Designing a minibinder for ribosomal protein bS6

The target is small ribosomal subunit protein bS6 from Lactobacillus.

Target sequence: MTTKYEVTYIIKPDIDDEAKKAVVDKYDKLIADNGATMVESKDWGKRRFAYEINKYREGTYHIMTFTAEDANAVDEFGRLSRIDNQVLRSMTVKLDK

Starting binder: QLDVEGELYFLPNLIDVVYNEPEWTEEIKDKYFRTVAVAYRFVKQYLRKIKTKEMRKAAREIVEFYEDAKENHPEELAKHQ

The two are predicted to dock like this:
């Protein structure tokens, strides 16, 4: 059973473009390495927050859409992103099949 | 372990970002209503932990987005309930 997932995550605003690319590349590779097929990995850009998060007033939004046969990629993303000090928040949702 | 305040702020921030996308493709429209539905459910689930004035402001904004969606776009919203 193939499930489509969407992961939205926010990268801290105070890192340079090279470090930001490294974060995106890391998670794109992580998704692929854990058995998923990337459909889209899109930079939505730096956006200002209406509500402060961890004392930040802005952050860079990134969105991954991928398909997977199991939850391995989602679970590994959740585990690593929660301890990644460059990721402010993330949300993973299952999309309609 | 759950940071209710942080999640409560993350959700309306995301609604805002999606709402302000310059082109509302079917994908963006779907993401908007999905995010509104998720955010509303979060508020209902954690209502008793929404304590500060700023947290209540964030929760009210989520409810307002949800009620607008329910009134004006019930079919789109229903897909995500």
């Amino acid at each position: 059973m193939t499930t489509k997932y969407e992961v939205t995550y926010i990268i801290k605003p105070d890192i340079d473009d090279e470090a930001k690319k490294a974060v995106v590349d890391k998670y794109d590779k992580l998704i692929a390495d854990n058995g998923a097929t990337m459909v889209e990995s899109k930079d939505w850009g730096k956006r200002r927050f209406a509500y402060e998060i961890n004392k930040y007033r802005e952050g860079t939004y990134h969105i991954m859409t991928f398909t997977a046969e199991d939850a391995n990629a989602v679970d590994e993303f959740g585990r690593l992103s929660r301890i990644d000090n460059q990721v402010l928040r993330s949300m993973t949702v299952k999309l309609d099949k | 372990q759950l940071d209710v305040e942080g999640e409560l702020y993350f959700l309306p921030n995301l609604i805002d970002v999606v709402y302000n996308e310059p082109e509302w493709t079917e994908e963006i429209k779907d993401k908007y209503f999905r995010t509104v539905a998720v955010a509303y459910r979060f508020v209902k689930q954690y209502l008793r932990k929404i304590k500060t004035k700023e947290m209540r402001k964030a929760a009210r904004e989520i409810v307002e987005f949800y009620e607008d969606a329910k009134e004006n776009h019930p079919e789109e919203l229903a897909k995500h309930q």

Every structure and binding effect described here, however plausible, is a computed prediction and has not been measured.

Do N13H and E21R, made together in the starting binder, favour or disfavour binding? They are predicted to disfavour it strongly. Asn13, in the binder's first helix, rests against target Phe49 and Tyr51 and hydrogen-bonds to the backbone of Ala50 and Tyr51. Binder Glu21, in a loop, lies against target Trp44 and forms a salt bridge with Arg47. The mutant cannot be placed on the target with confidence, so its contacts are unknown. Histidine may fit the backbone poorly, and arginine would put a positive charge beside Arg47, but the two effects cannot be separated. The starting sequence remains the working design, the one on which each mutant is built and against which it is judged.

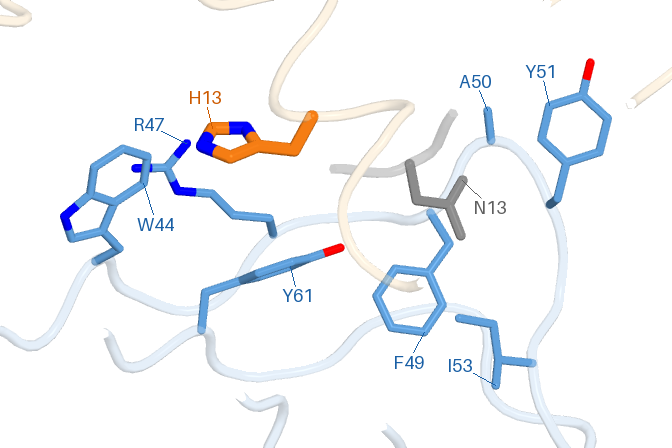
N13H, with the mutant laid onto the starting pose near target Phe49, Ala50 and Tyr51, showing the old side chain in gray, the new one in orange and target residues in blue. In every panel, a dashed line is a polar contact in that particular model; the text counts only contacts that most of the models share.

Is binding enhanced by K31R? No, it is predicted to be greatly diminished. Lys31, in the binder's second helix, sits against target Glu6 and Trp44, forming a salt bridge with Glu6 and a hydrogen bond to Thr8. Arginine keeps the packing and the salt bridge and reaches target Ile63, but loses the bond to Thr8. Positive charge alone is evidently not enough, and the broad tip of arginine may fit less well than the compact amine of lysine.

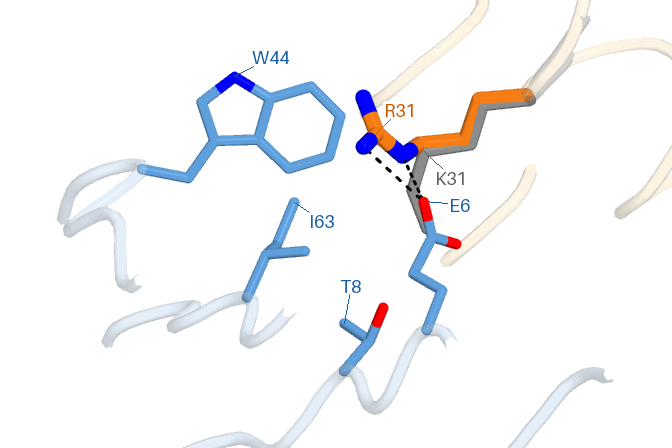
K31R beside target Glu6, Thr8, Trp44 and Ile63.

Does K31F improve binding, or is it a liability? It is a serious liability in the prediction. Phenylalanine also meets target Glu6, Trp44 and Ile63, but its ring offers neither the salt bridge nor the hydrogen bond, and binder Phe10 loses touch with target Ser90. Both replacements give up the bond to Thr8, which suggests that it matters more than added contact with Ile63. Lys31 stays.

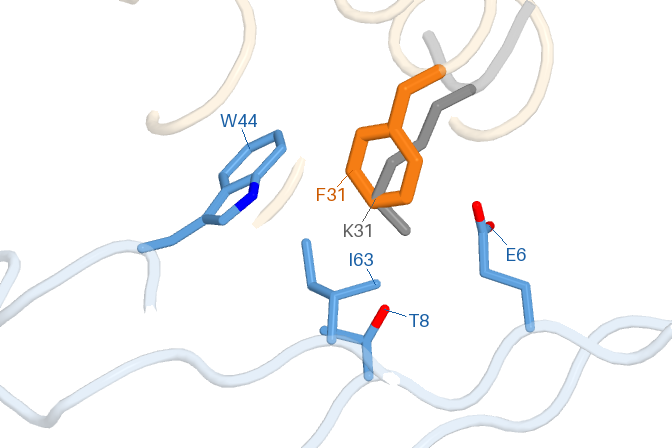
K31F among target Glu6, Thr8, Trp44 and Ile63.

Would A58V, in the binder's third helix, favour or disfavour binding? The model says it disfavours binding. Alanine and valine both touch target Tyr51, but with valine present, binder Glu54 no longer does. Several binder side chains crowd around this tyrosine, and a branched residue may take up room that alanine leaves free.

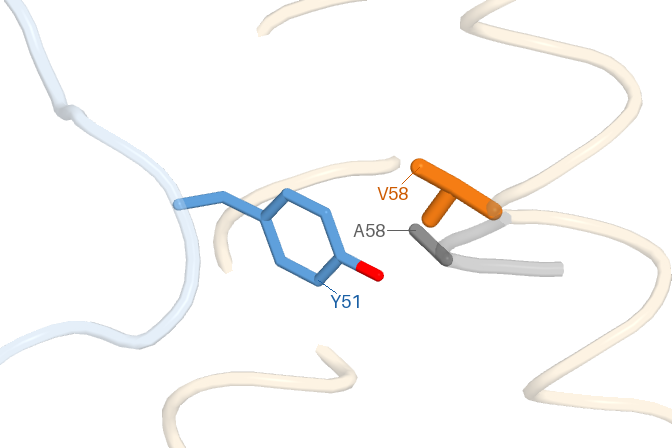
A58V next to target Tyr51.

Does the E54I mutant bind more tightly? No, predicted binding is essentially unaltered. Glu54, one turn earlier in the same binder helix, leans on target Tyr51, and isoleucine does likewise. The contact seems to need only some carbon surface, with little dependence on charge. The working design keeps Glu54.

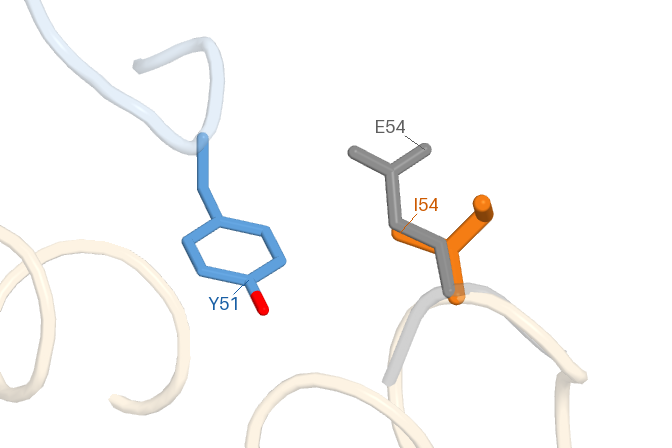
E54I next to target Tyr51.

Is E61D an improvement or a liability? Neither; it is computed to be neutral. Binder Glu61, also in the third helix, both packs against target Tyr51 and hydrogen-bonds to it. The shorter aspartate keeps the bond but gives up the packing, while binder Lys57 and the backbone of Ala58 gain hydrogen bonds to the same tyrosine. The gains and the loss may roughly cancel, and the mutation is not carried forward.

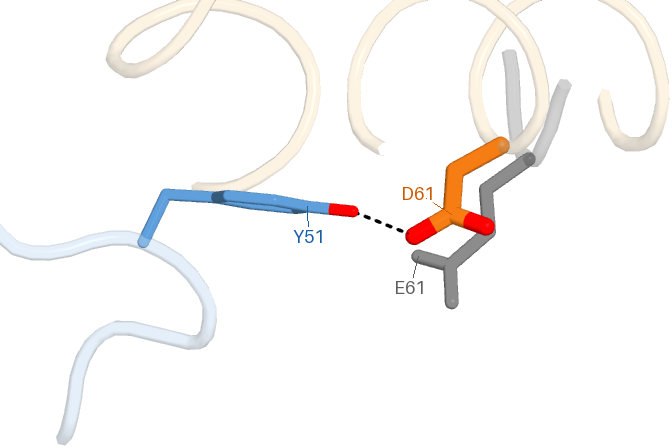
E61D beside target Tyr51.

Which way does E7I move binding? It is predicted to disfavour it heavily. Glu7, in the binder's first helix, forms a salt bridge with target Arg89, whereas isoleucine only grazes that residue. A hydrocarbon side chain cannot answer the charge of an arginine, so the lost pairing is a likely cause.

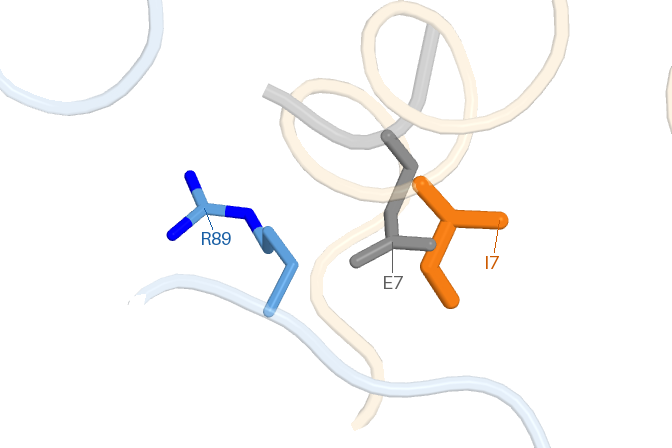
E7I near target Arg89.

Is binding enhanced when L14F and K57E are combined? No, the prediction has it sharply diminished. Leu14, in the binder's first helix, nestles against target Thr8, Tyr61 and Met91, and phenylalanine meets the same residues. Binder Lys57 lies along target Tyr51, which glutamate hardly reaches. Elsewhere, binder Lys31 loses its bond to Thr8 and Glu54 loses its contact with Tyr51. The larger ring may crowd the space around Thr8, though either mutation could be responsible.

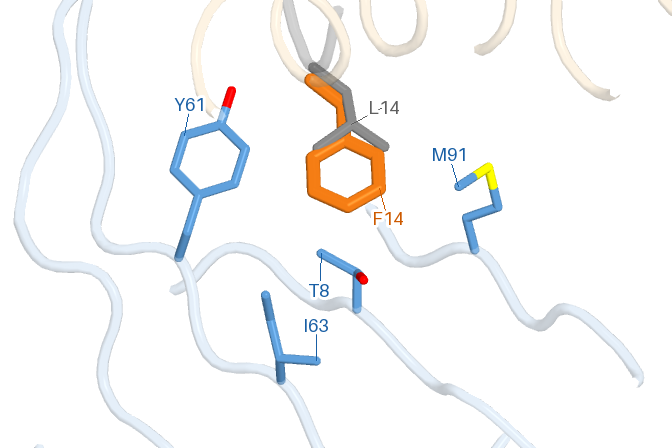
L14F with target Thr8, Tyr61, Ile63 and Met91.

Does the pair L14M and E54F help binding, or is it a liability? It is modelled as a major liability. Methionine at binder position 14 keeps target Thr8 and Tyr61 but loses Met91. Phenylalanine at position 54 makes no lasting contact with the target, where glutamate had touched Tyr51. Isoleucine was tolerated there, but it kept that contact, so it does not clear phenylalanine of blame. Both changes remove packing, and either may contribute.

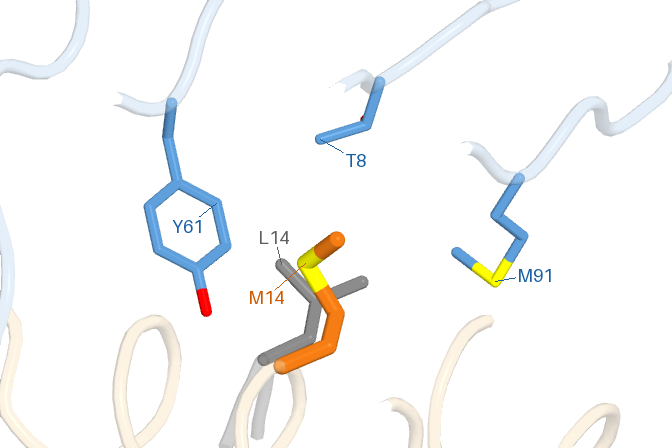
L14M with target Thr8, Tyr61 and Met91.

Does E27H favour or disfavour binding? It is expected to disfavour it. Glu27, in the binder's second helix, sits close to target Glu40, a pairing of like charges that looks worth removing. Histidine removes it and just brushes target Glu6. The contacts do not explain the decline, and an apparent repulsion is no guarantee that a replacement will do better.

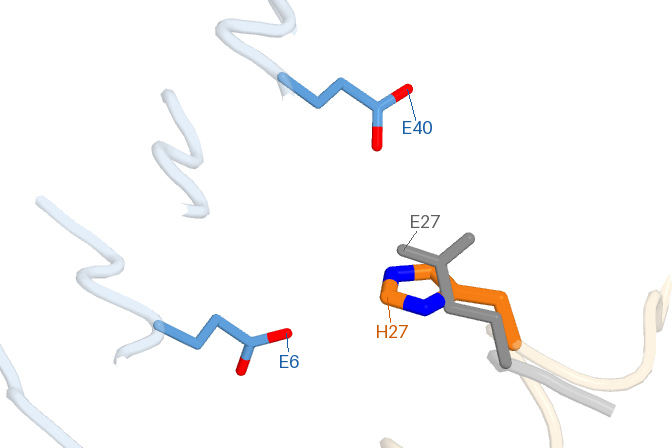
E27H near target Glu6 and Glu40.

Is binding strengthened in the Y9N mutant? No, it is diminished in the model. Tyr9, in the binder's first helix, rests on target Tyr51. Asparagine still touches that ring and adds a hydrogen bond to the backbone of target Glu52, while binder Glu54 slips away from Tyr51. The new bond probably cannot repay the loss of a broad aromatic surface.

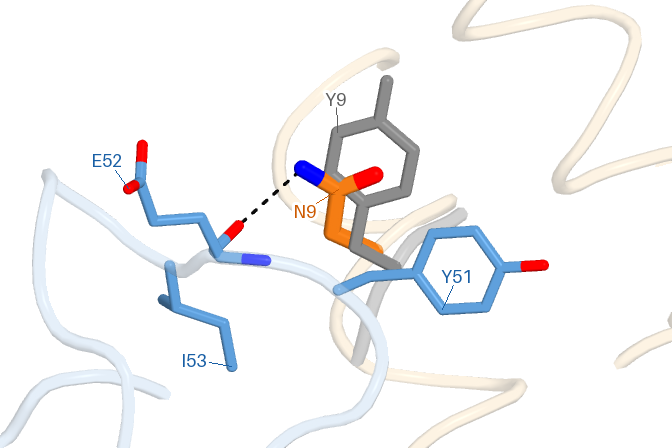
Y9N beside target Tyr51, Glu52 and Ile53.

Does L11I improve binding, or does it count against it? It counts heavily against predicted binding. Leu11, in the binder's first helix, only skims target Met91, and isoleucine has no steady contact at all. So small a change at the interface hardly accounts for the result. Isoleucine branches close to the backbone and may disturb the helix or the binder's own packing, but that is conjecture.

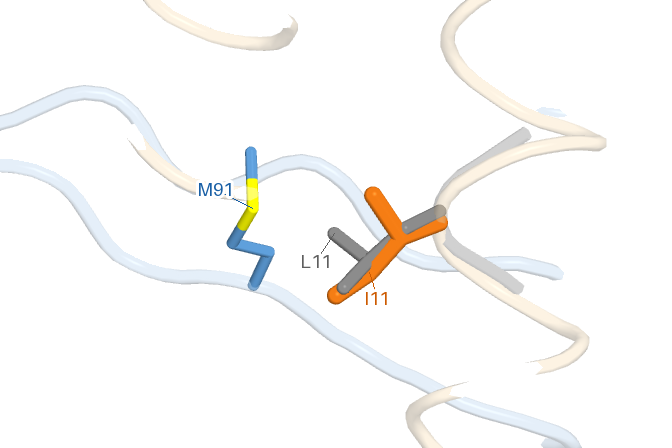
L11I near target Met91.

Is P12N favourable or unfavourable for binding? It is predicted to be strongly favourable. Proline and asparagine at this position in the binder's first helix both lie against target Tyr51, so that contact does not explain the gain. Proline, however, lacks the backbone hydrogen that a helix uses for bonding, and replacing it may let the helix seat its neighbouring side chains better. P12N joins the working design. In its model, binder Leu14 touches target Tyr61 and Met91 but no longer Thr8, and binder Lys57 hydrogen-bonds to Tyr51.

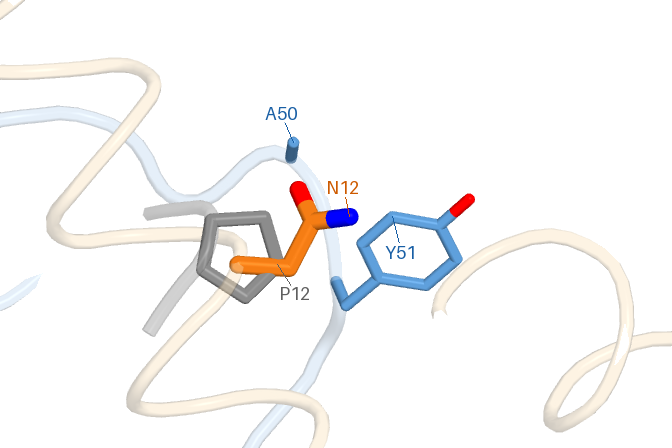
P12N beside target Ala50 and Tyr51.

Is binding enhanced by adding L14W and K57E to this working design? No, computed binding is diminished. Tryptophan at binder position 14 keeps target Tyr61, leaves Met91 and spreads onto Thr8, Trp44 and Ile63. Glutamate at position 57 gives up the hydrogen bond to target Tyr51 and scarcely touches it. Binder Phe10 gains contact with Thr8 and Leu11 with Met91, but Lys31 again loses its bond to Thr8. The extra packing apparently fails to make up for the lost polar contacts, although the mutations cannot be judged separately.

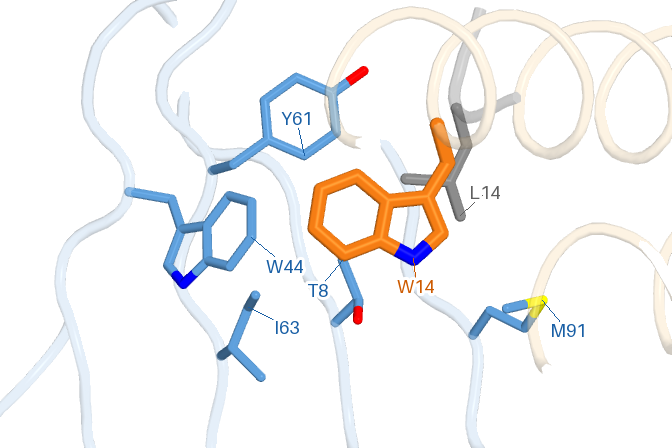
L14W among target Thr8, Trp44, Tyr61, Ile63 and Met91.

Are E7L and L14F together an asset or a liability? The prediction makes them a liability. Leucine at binder position 7 loses the salt bridge to target Arg89 and finds no stable partner. Phenylalanine at position 14 keeps target Tyr61 and exchanges Met91 for Thr8 and Ile63. Once more, binder Phe10 gains Thr8 and Leu11 gains Met91, while Lys31 loses its hydrogen bond. That bond disappears in every mutant with an aromatic ring at position 14, which hints at crowding, though the missing salt bridge could also explain this result.

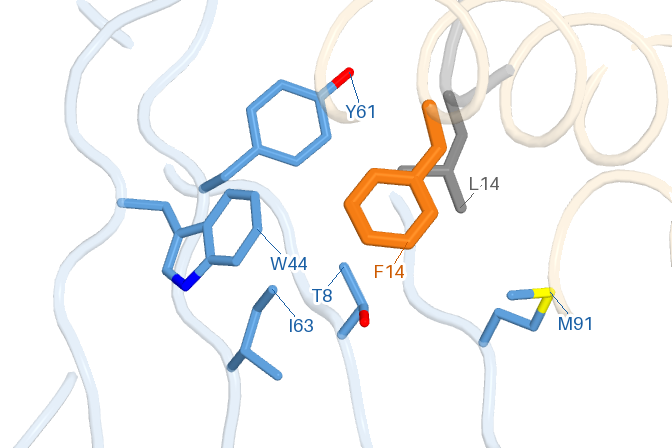
L14F on the P12N background, with target Thr8, Trp44, Tyr61, Ile63 and Met91.

Do E21Q and V38I favour or disfavour binding? They are predicted to favour it. In the binder's loop, glutamine stays against target Trp44 and replaces the salt bridge to Arg47 with a hydrogen bond. In the second helix, Val38 only grazed target Met91 and Val93, while the longer isoleucine settles against Met91, which binder Leu14 now leaves. Better hydrophobic reach with a polar partner retained for Arg47 is a plausible explanation, but neither mutation can be credited alone. Both enter the working design.

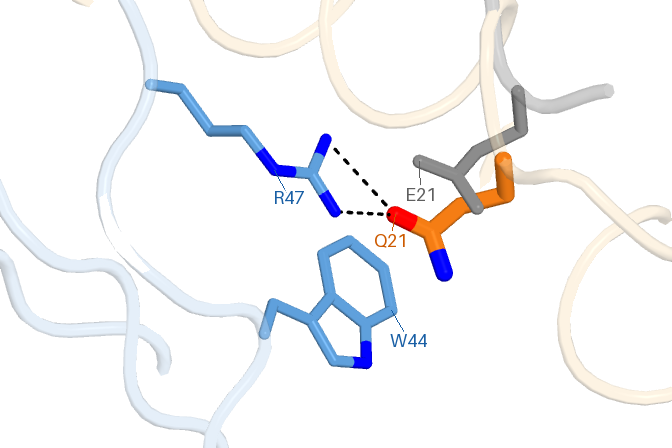
E21Q beside target Trp44 and Arg47.

The best design overall therefore carries P12N, E21Q and V38I. Its predicted binding is far better than that of the start, and its interface is modelled with confidence.

Final binder: QLDVEGELYFLNNLIDVVYNQPEWTEEIKDKYFRTVAIAYRFVKQYLRKIKTKEMRKAAREIVEFYEDAKENHPEELAKHQ

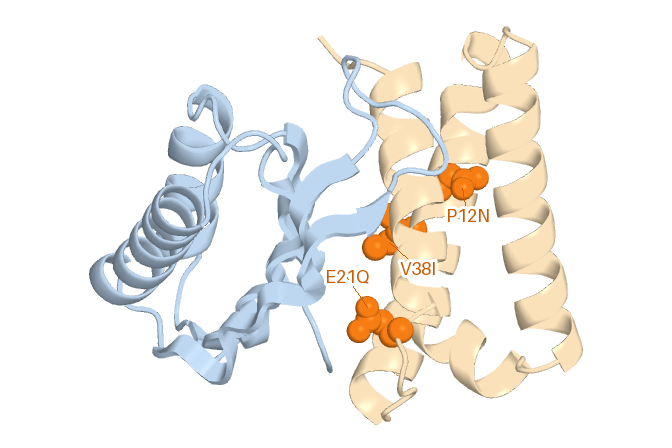
The whole final complex, with the target in pale blue, the binder in pale orange and the side chains that differ from the start as orange spheres.

What, then, does this target want from a binder? The predictions favour a close enclosure of the target's loop residue Tyr51, built from binder Tyr9, Asn12, Asn13, Glu54, Ala58 and Glu61. They prefer an aromatic ring at 9, asparagine over proline at 12 and a small side chain at 58, with Asn13 bonding to the loop's backbone. Isoleucine at 54 and aspartate at 61 are tolerated.

On the target's strands, the models favour hydrophobic cover, with binder Phe10 on Ile10, Arg89 and Met91, Leu14 and Val17 on Tyr61, Val17, Val18 and Ile28 on Trp44, and Ile38 on Met91. Polar partners complete the fit. Binder Lys31 engages target Glu6 and Thr8, Arg34 pairs with Glu6, Gln21 bonds to Arg47, and Asp3 pairs with Arg89. Glutamate is also preferred at 7, although its salt bridge is not seen in the final model.

The predictions argue against replacing Lys31 with arginine or phenylalanine, putting a hydrophobic residue at 7, or using isoleucine at 11 or histidine at 27. Larger residues at 14 and glutamate at 57 also look unpromising, though they appear only alongside other mutations. Added bulk is not favoured where it costs a well-placed hydrogen bond.